# A Nanobody Against a Bacterial Universal Stress Protein

Target, a bacterial universal stress protein: MTDYYKNILVPVDGSEQSYKAVDEAIRIARLNHAKLHVLTVKDINKYYGAVHKGIVETPGLDQLAQDILANSKDIIREQVEYETYEIAGKPKLRIVNFAEEEDKNIDLIVIGATGTDMFDRLLVGSTTNYVINHAPCNVIVIKK

Starting nanobody, numbered sequentially: EVQLVESGGGLVQAGGSLRLSCVASGITLSYGLVAWYRQPPGNERDWVATITLRSTNYADSVKGRFTVSRDNAKNTLYLQMNSLEPEDTATYYCWDYLGDIWGQGTLVTVSS

Folding the sequences together gives this model.
Amino acid sequence: MTDYYKNILVPVDGSEQSYKAVDEAIRIARLNHAKLHVLTVKDINKYYGAVHKGIVETPGLDQLAQDILANSKDIIREQVEYETYEIAGKPKLRIVNFAEEEDKNIDLIVIGATGTDMFDRLLVGSTTNYVINHAPCNVIVIKK
Amino acid sequence: EVQLVESGGGLVQAGGSLRLSCVASGITLSYGLVAWYRQPPGNERDWVATITLRSTNYADSVKGRFTVSRDNAKNTLYLQMNSLEPEDTATYYCWDYLGDIWGQGTLVTVSS
């Protein structure tokens, strides 16, 4: 029995690599009897509006977040203990802040090398690069 | 290079139909939120429709007349526009949330 990790953070953004990170996190969690914390961040900086009574909104962002978490739940099923989280903000900042929360006791982050906006799979995306450099714990980067 | 290219616009009579296409390169549309917007002449850009992983949503003004869909094999977003009205006259744009990128737009003119 490995006892290195108890609480594993898995950021998901809907990309193929983020779901592969969920798959790998499941394997690690099973070996360690760890809990998965599946986090999706609604990026408020990609905000733009439909003008309606002066109110500006991002149509579909909540639904996208719900869909991403639903797909993650379909992958995890009942293989390991997990919780899901939907937070608004800048992904790279919220991921690191989530890992720093004392109540979560995150001791590993499993994250895809790139998101859905990268066409060169050899590059590490800006979110992942930020998380590697600022996370308070070990980070495993999933390339493929 | 990430790029979105709209096509399929043109002149159509009221009551007619058009299908717009948005072809993506450098980004995969099937994993995220993609939307259609339109900008009527002299007005602000208005939201039309959104497609996510599992859901579609429409502005009230187009519900029941417009249908958004996606062809993952062609990395293409579609907007089927039926029962067109003169008020639908606009330049139509596609937008990708993850890339935060717009297409160049395609003009739709609906005549009386």
């Amino acid at each position: 029995m490995t006892d290195y990790y108890k609480n594993i953070l898995v950021p998901v953004d809907g990309s193929e690599q983020s779901y592969k990170a969920v798959d790998e996190a499941i394997r690690i969690a099973r070996l360690n009897h760890a809990k998965l914390h599946v986090l999706t961040v609604k990026d408020i900086n990609k905000y733009y509006g439909a003008v309606h009574k002066g109110i500006v909104e991002t149509p579909g962002l909540d639904q996208l977040a719900q869909d991403i978490l639903a797909n993650s739940k379909d992958i995890i099923r009942e293989q390991v203990e997990y919780e899901t989280y939907e937070i608004a903000g800048k992904p790279k900042l919220r991921i690191v802040n989530f890992a720093e929360e004392e109540d979560k006791n995150i001791d590993l982050i499993v994250i895809g090398a790139t998101g859905t906006d990268m066409f060169d799979r050899l590059l590490v995306g800006s979110t992942t690069n930020y998380v590697i450099n600022h996370a308070p714990c070990n980070v495993i980067v999933i390339k493929k | 290079e990430v790029q979105l290219v709209e096509s399929g616009g043109g002149l159509v009579q009221a009551g007619g139909s058009l299908r717009l296409s948005c072809v993506a390169s450098g980004i995969t549309l099937s994993y995220g939120l993609v939307a259609w917007y339109r900008q009527p002449p002299g007005n602000e850009r208005d939201w039309v429709a959104t497609i996510t992983l599992r859901s579609t949503n429409y502005a009230d003004s187009v519900k029941g007349r417009f249908t958004v869909s996606r062809d993952n094999a062609k990395n293409t977003l579609y907007l089927q526009m039926n029962s067109l009205e003169p008020e639908d006259t606009a330049t139509y744009y596609c937008w990708d949330y993850l890339g935060d990128i717009w297409g160049q737009g395609t003009l739709v003119t609906v005549s009386s």

All structures and binding outcomes here are computed predictions, not measurements.

## Leu33Ile, Leu53Lys, Ser55Gly, Asn57Asp

Binder Leu33, in CDR1, rests on target Gly60 and Leu64. In CDR2, Leu53 lies against target Asp67 and Ile68, Ser55 hydrogen-bonds to target Gln63, and Asn57 grazes it. The mutant is predicted to underperform the running best, the starting design, by far. No reliable complex emerges; a charge beside target Ile68 may be costly.

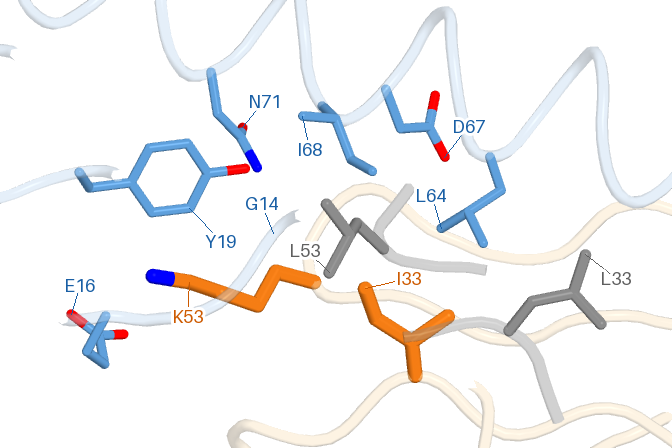
Leu33Ile and Leu53Lys near target Leu64, Asp67 and Ile68, with old side chains gray, new ones orange and target residues blue. Throughout, dashed lines are the polar contacts of just the one model drawn; the text follows the consensus of the predictions, so the two can differ.

## Gly26Asp, Ile27Ser, Thr52Gln, Trp95Val

Binder Thr52 touches target Leu64 and hydrogen-bonds to Asp67; the other three residues make only glancing contact. Modeling suggests a large loss of affinity. The binding geometry is uncertain, but glutamine may be too long to reproduce threonine's bond.

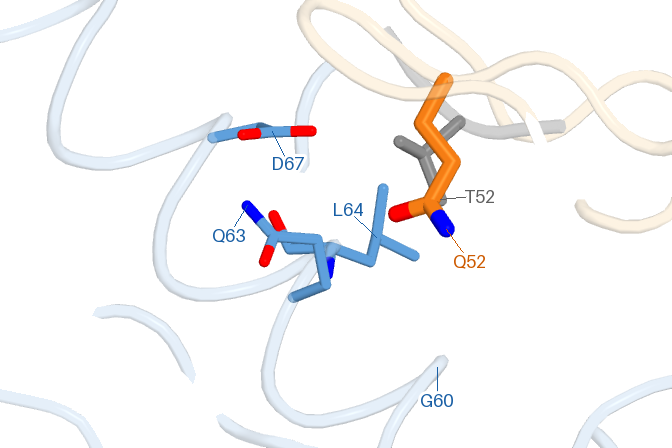
Thr52Gln near target Gln63, Leu64 and Asp67.

## Gly32Glu, Leu33Asp, Tyr97Trp, Gly99Asp

Binder Tyr97, in CDR3, contacts target Asp43, Lys46, Leu61 and Leu64, hydrogen-bonding to the first two. Leu33 shares target Leu64, and both glycines are peripheral. Engagement will likely be severely impaired. The model cannot place this mutant dependably, perhaps because two carboxylates would face that leucine.

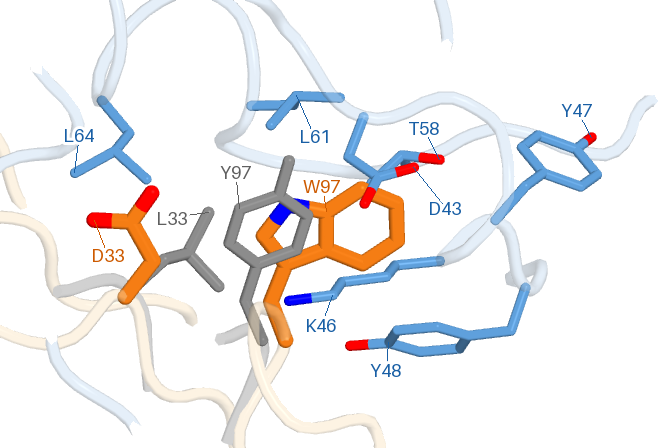
Tyr97Trp and Leu33Asp, overlaid on the earlier pose, near target Lys46, Leu61 and Leu64.

## Leu33Tyr, Tyr97Val, Leu98Phe, Asp100Gly

Binder Leu33 and Tyr97 flank target Leu64, while Leu98's backbone and Asp100 meet target Lys46. The mutant is expected to fall far short of the running best. Its contacts are unresolved, though valine probably cannot span the surface tyrosine covers.

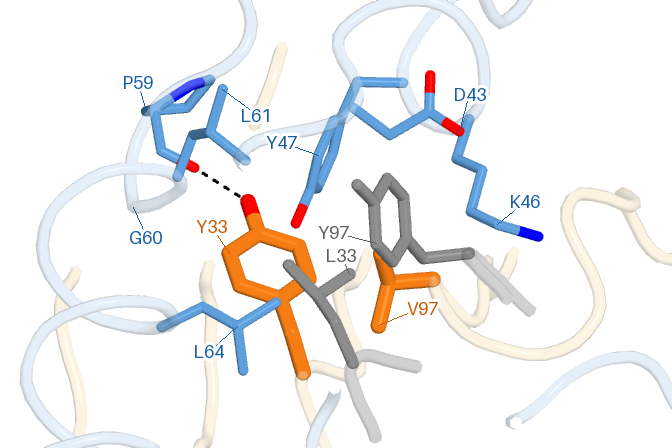
Tyr97Val and Leu33Tyr near target Lys46, Gly60 and Leu64.

## Thr50Met, Thr52Tyr

Binder Thr50 brushes target Pro59 and Gly60, and Thr52 bonds to target Asp67. Modeled affinity drops sharply, and no convincing arrangement is found. Either larger side chain could crowd the target helix.

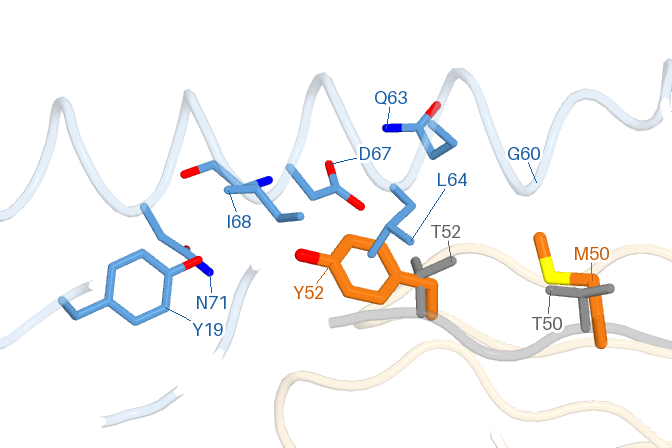
Thr52Tyr and Thr50Met near target Gly60, Leu64 and Asp67.

## Leu33Ile, Leu53Tyr, Ser55Gly, Gly99Tyr

Binder Leu33, Leu53 and Ser55 line the target helix from Gly60 to Ile68, while Gly99 skims target Lys46. Engagement will likely be much weaker. Docking is indeterminate; branching nearer the backbone at position 33, or losing serine's hydroxyl, may contribute.

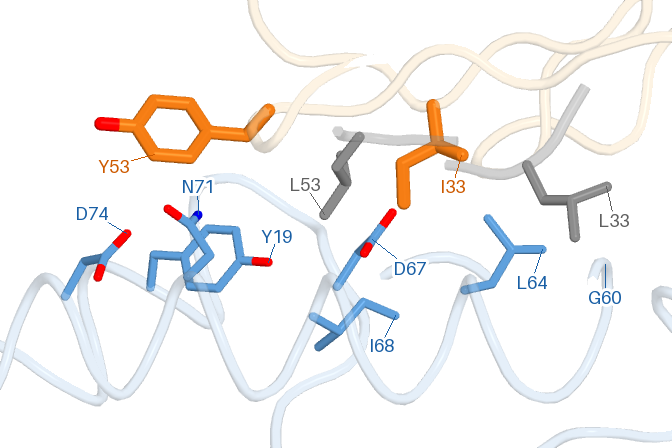
Leu53Tyr and Leu33Ile near target Gly60, Leu64 and Ile68.

## Leu33Tyr, Arg54Lys, Tyr97Val, Leu98Ile

Binder Arg54 forms a salt bridge with target Asp74 and a hydrogen bond with Asn71. Leu33 and Tyr97 cover target Leu64, and Leu98 touches target Thr116. The mutant is predicted to trail the running best badly. It has no dependable pose, and suspicion falls on the two replacements shared with the fourth mutant.

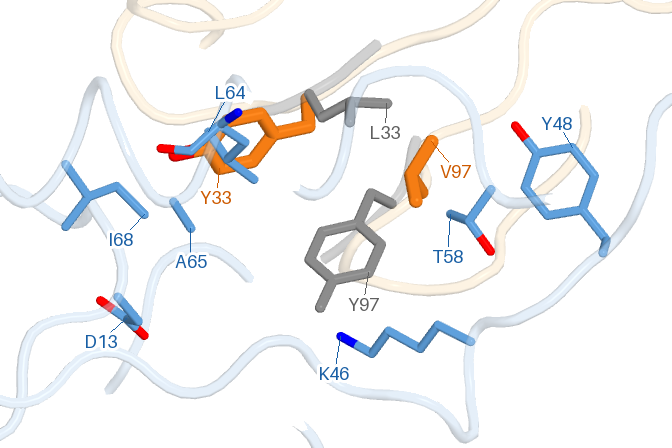
Tyr97Val and Leu33Tyr, overlaid on the earlier pose, near target Lys46 and Leu64.

## Tyr31Thr, Arg54Lys

Binder Tyr31 lies on target Ser15, Glu16 and Thr116, hydrogen-bonding to Glu16; Arg54 reaches target Asn71 and Asp74. Modeling suggests that affinity is roughly retained, and the starting design stays the running best.

Thr31 now hydrogen-bonds to target Asp117, while Lys54 keeps only contact with target Asp67. Binder Thr52 loses its hold, but Val2, Leu33 and Leu98 find additional partners. These gains may offset the losses, and the salt bridge appears dispensable.

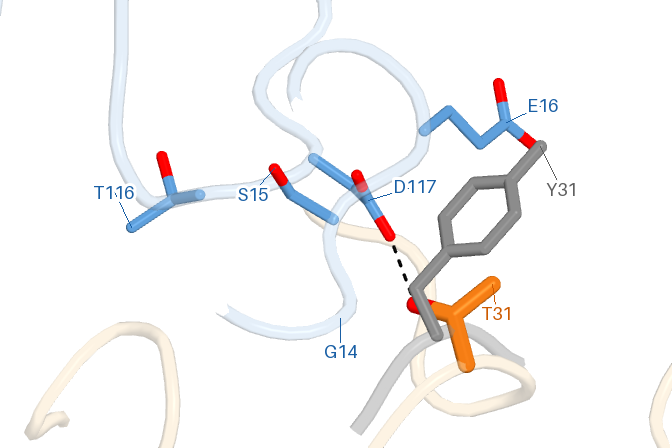
Tyr31Thr near target Glu16, Thr116 and Asp117.

## Gly32Leu, Leu98Arg

Binder Gly32 scarcely reaches target Leu64. Leu98 touches target Thr116 and bonds through its backbone to Lys46. Engagement will likely be greatly enhanced, and this mutant becomes the running best.

Leu32 nestles against target Gly14, Leu64 and Thr116, whereas Arg98 makes only light contacts. Binder Ser55 gains a hydrogen bond to target Asp67, although Tyr31 and Tyr97 each lose one elsewhere. Leucine plausibly buries nonpolar surface that glycine left open, but the two replacements are not tested separately.

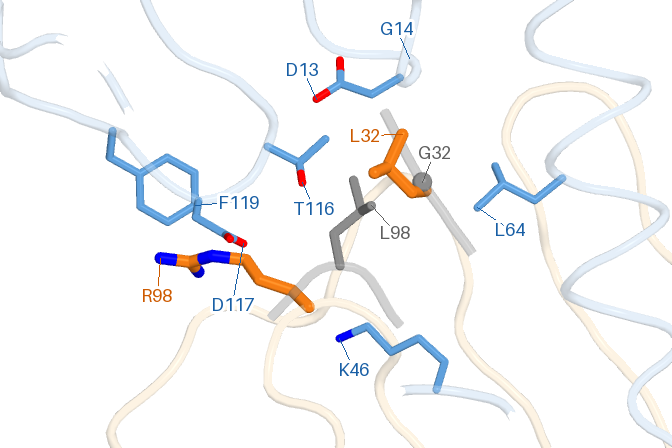
Leu98Arg and Gly32Leu near target Gly14, Leu64, Thr116 and Asp117.

## Thr52Gly, Leu53Phe, Arg54Lys, Arg98Tyr

Binder residues 52 to 54 all hydrogen-bond to target Asp67, and Arg98 hovers near target Asp117. The mutant is predicted to underperform the running best considerably. Its placement is unsettled; glycine removes threonine's hydroxyl and packing surface, a possible cause.

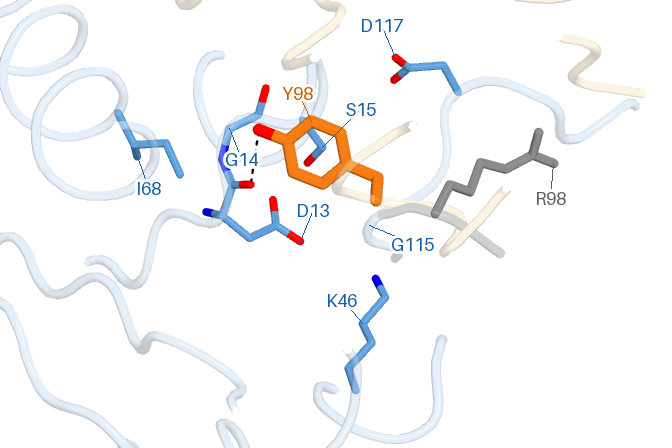
Arg98Tyr near target Lys46, Gly115 and Asp117.

## Thr28Arg, Thr50Ser, Leu53Phe, Gly99Ser

Binder Leu53 contacts target Leu64, Asp67 and Ile68, and Thr50 rests on target Gly60. Thr28 and Gly99 have no lasting partners. Modeling suggests a gain in affinity, and all four replacements are carried forward.

Phe53 extends its contact to target Asn71, though binder Arg54 loses hydrogen bonds. Arg28 stays clear of the target, and both serines only graze it. The broader ring is the likeliest contributor, but its appearance in the preceding mutant shows that it guarantees nothing.

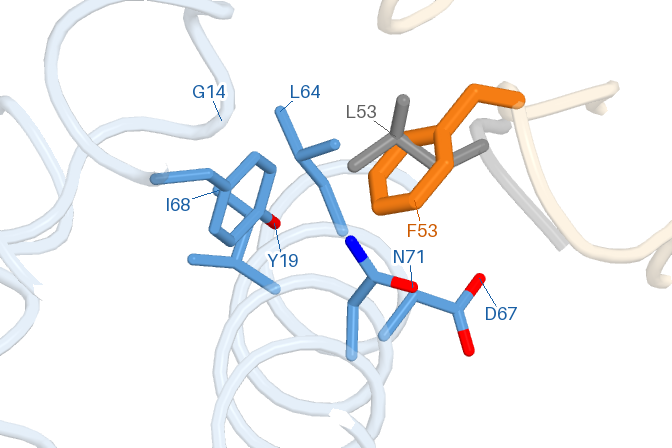
Leu53Phe near target Leu64, Asp67, Ile68 and Asn71.

## Arg54Ile, Ser55Arg, Tyr97Val, Asp100Thr

Binder Arg54 pairs with target Asp74, Ser55 bonds to target Asp67, Tyr97 spans target Lys46, Leu61 and Leu64, and Asp100 sits at the margin. Engagement will likely suffer heavily. No trustworthy complex results, possibly because CDR2's polar contacts and CDR3's packing are disturbed together.

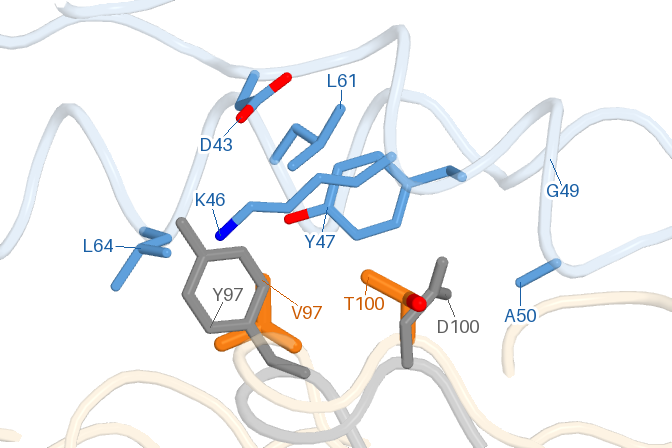
Tyr97Val and Asp100Thr near target Lys46, Leu61 and Leu64.

## Leu33Phe, Phe53Leu, Arg54Leu, Tyr97Glu

Binder Leu33, Phe53 and Tyr97 surround target Leu64, with Arg54 farther along the helix. The mutant is expected to bind far less well than the running best. Its orientation is unclear, but glutamate seems poorly suited to facing target Leu61 and Leu64.

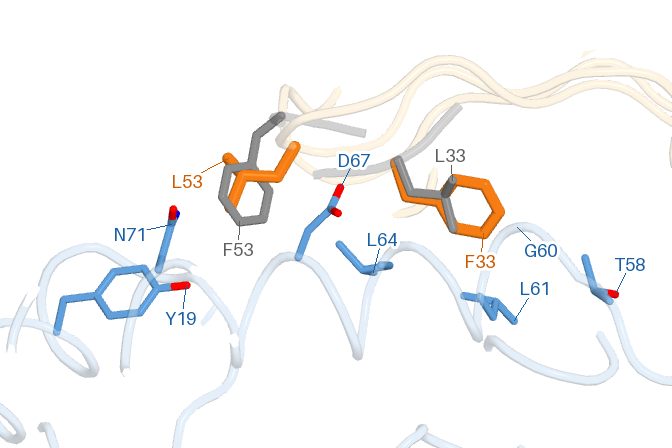
Phe53Leu and Leu33Phe near target Leu61, Leu64 and Asp67.

## Leu32Met, Phe53Trp, Arg54Tyr, Asp100Tyr

Binder Leu32 touches target Gly14 and Leu64, Phe53 and Arg54 flank target Asp67, and Asp100 skirts target Lys46. Modeling suggests a steep loss of affinity. Without a credible pose, crowding by the new rings remains conjecture.

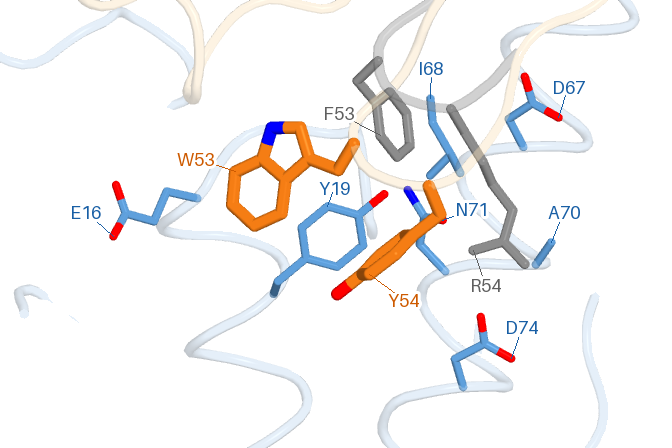
Phe53Trp and Arg54Tyr near target Asp67, Asn71 and Asp74.

## Leu32Thr, Phe53Tyr, Arg98Asp, Asp100Gly

Binder Leu32 and Phe53 share target Leu64. Arg98's backbone bonds to target Lys46, which Asp100 brushes. Engagement will likely be strongly impaired.

Thr32 keeps target Leu64 but loses Gly14. Tyr53 gains hydrogen bonds to target Tyr19 and the Asp67 backbone, yet leaves Ile68 and Asn71. Asp98 drops the backbone bond, and Gly100 has no steady partner. The new hydrogen bonds apparently fail to repay these losses.

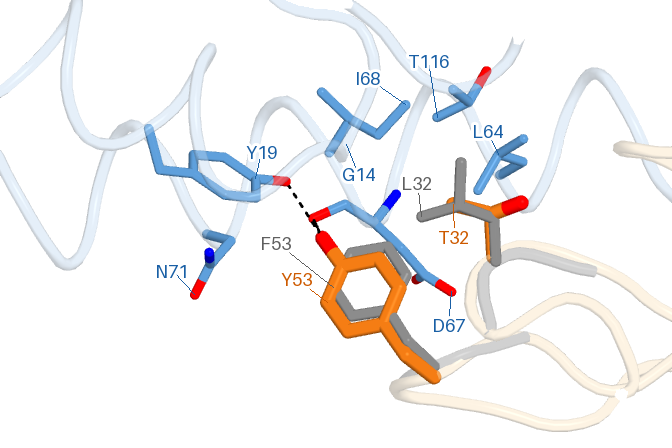
Phe53Tyr and Leu32Thr near target Gly14, Tyr19, Leu64 and Ile68.

## Phe53Ile, Ser55Tyr, Tyr97Gly, Arg98Glu

Binder Phe53 and Ser55 meet target Asp67, while Tyr97 and Arg98 bond through their backbones to target Lys46. The mutant is predicted to lag far behind the running best. No binding mode is secure, perhaps because both rings covering target Leu64 are gone.

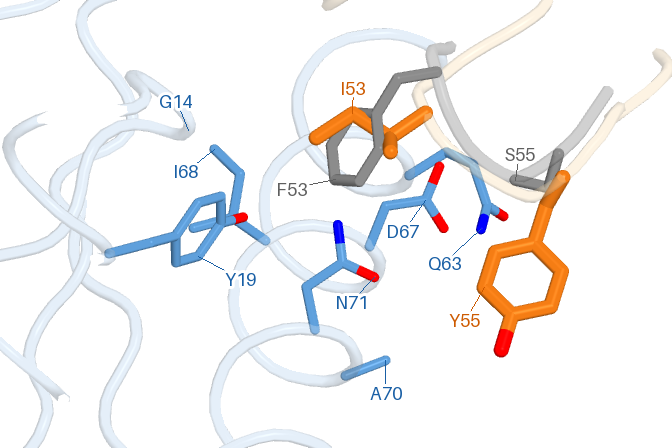
Phe53Ile and Ser55Tyr near target Gln63, Asp67 and Ile68.

## Leu33Arg, Phe53Tyr, Arg54Ser, Tyr97His

Binder Leu33 and Tyr97 cover target Leu61 and Leu64, Phe53 reaches target Ile68, and Arg54 pairs with target Asp74. Modeled affinity falls greatly. The interface is unresolved, though arginine and histidine would bring polar groups onto a hydrophobic patch.

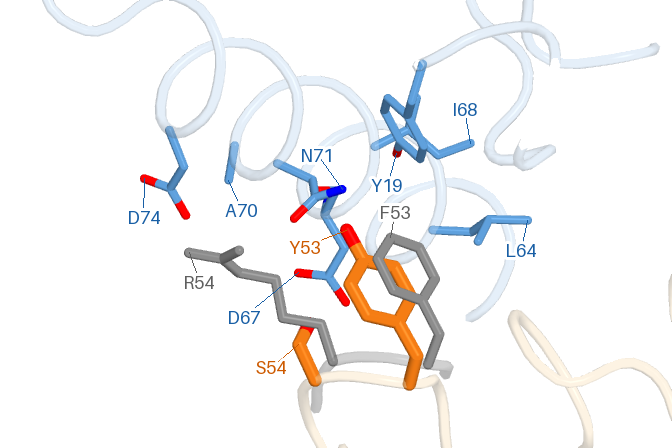
Phe53Tyr and Arg54Ser, overlaid on the earlier pose, near target Asp67, Ile68 and Asp74.

## Tyr31Thr, Arg54Lys, Thr56Ile, Asp100Ser

Binder Tyr31 and Thr56 lack persistent contacts here. Arg54 touches target Asp67 and Ala70 and pairs with Asp74, while Asp100 grazes target Asn45, Lys46 and Gly49. Engagement will likely be enhanced, and the mutant becomes the running best.

Ser100 hydrogen-bonds to target Lys46 and lies against it. Lys54 retains only target Asp67, and Thr31 and Ile56 remain unengaged. Binder Tyr37, Asn57 and Trp95 gain contacts as Arg98 loses its backbone bond. Since Tyr31Thr with Arg54Lys was neutral in an earlier background, a closer fit by serine is a plausible, unproven explanation.

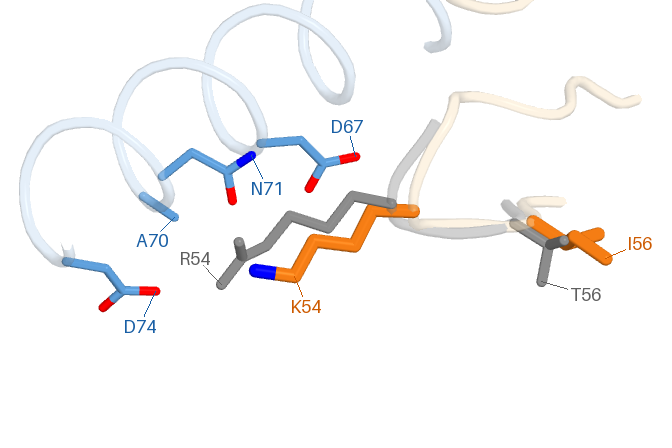
Arg54Lys and Thr56Ile near target Asp67, Ala70 and Asp74.

## The Final Design

The last mutant is the best overall, with a confidently modeled interface and much stronger predicted binding than the starting design.

Its sequence: EVQLVESGGGLVQAGGSLRLSCVASGIRLSTLLVAWYRQPPGNERDWVASITFKSINYADSVKGRFTVSRDNAKNTLYLQMNSLEPEDTATYYCWDYRSSIWGQGTLVTVSS

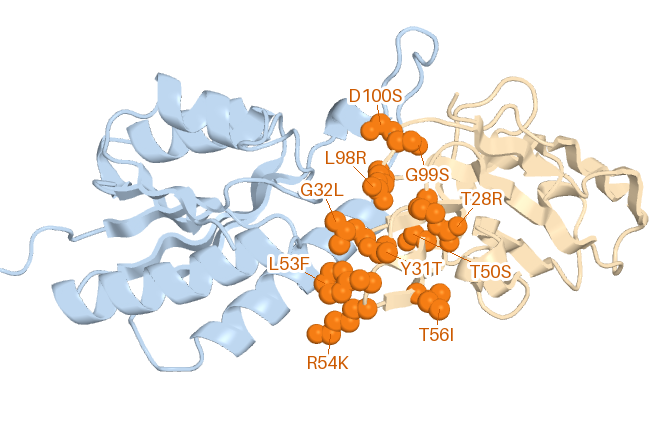
The final complex, with the target pale blue, the binder pale orange and side chains that differ from the start as orange spheres.

## What the Predictions Favor

The predictions favor hydrophobic cover around target Leu64: leucines at binder positions 32 and 33, phenylalanine at 53 and tyrosine at 97. Small hydroxyl side chains suit the polar partners, with binder Thr52 and Ser55 bonding to target Asp67 and Ser100 to target Lys46. Binder Tyr37, Trp47, Trp95 and Trp102 extend the interface over target Lys46, Tyr47, Val56 and Pro59. Either arginine or lysine serves at binder position 54, and Tyr31 appears expendable.

The predictions discourage placing charge against the target's leucines, trading packing for extra hydrogen bonds, and replacing binder Leu33, Thr52, Ser55 or Tyr97. Every mutant altering one of those four fares far worse in the model, although each carries other replacements that may share the responsibility.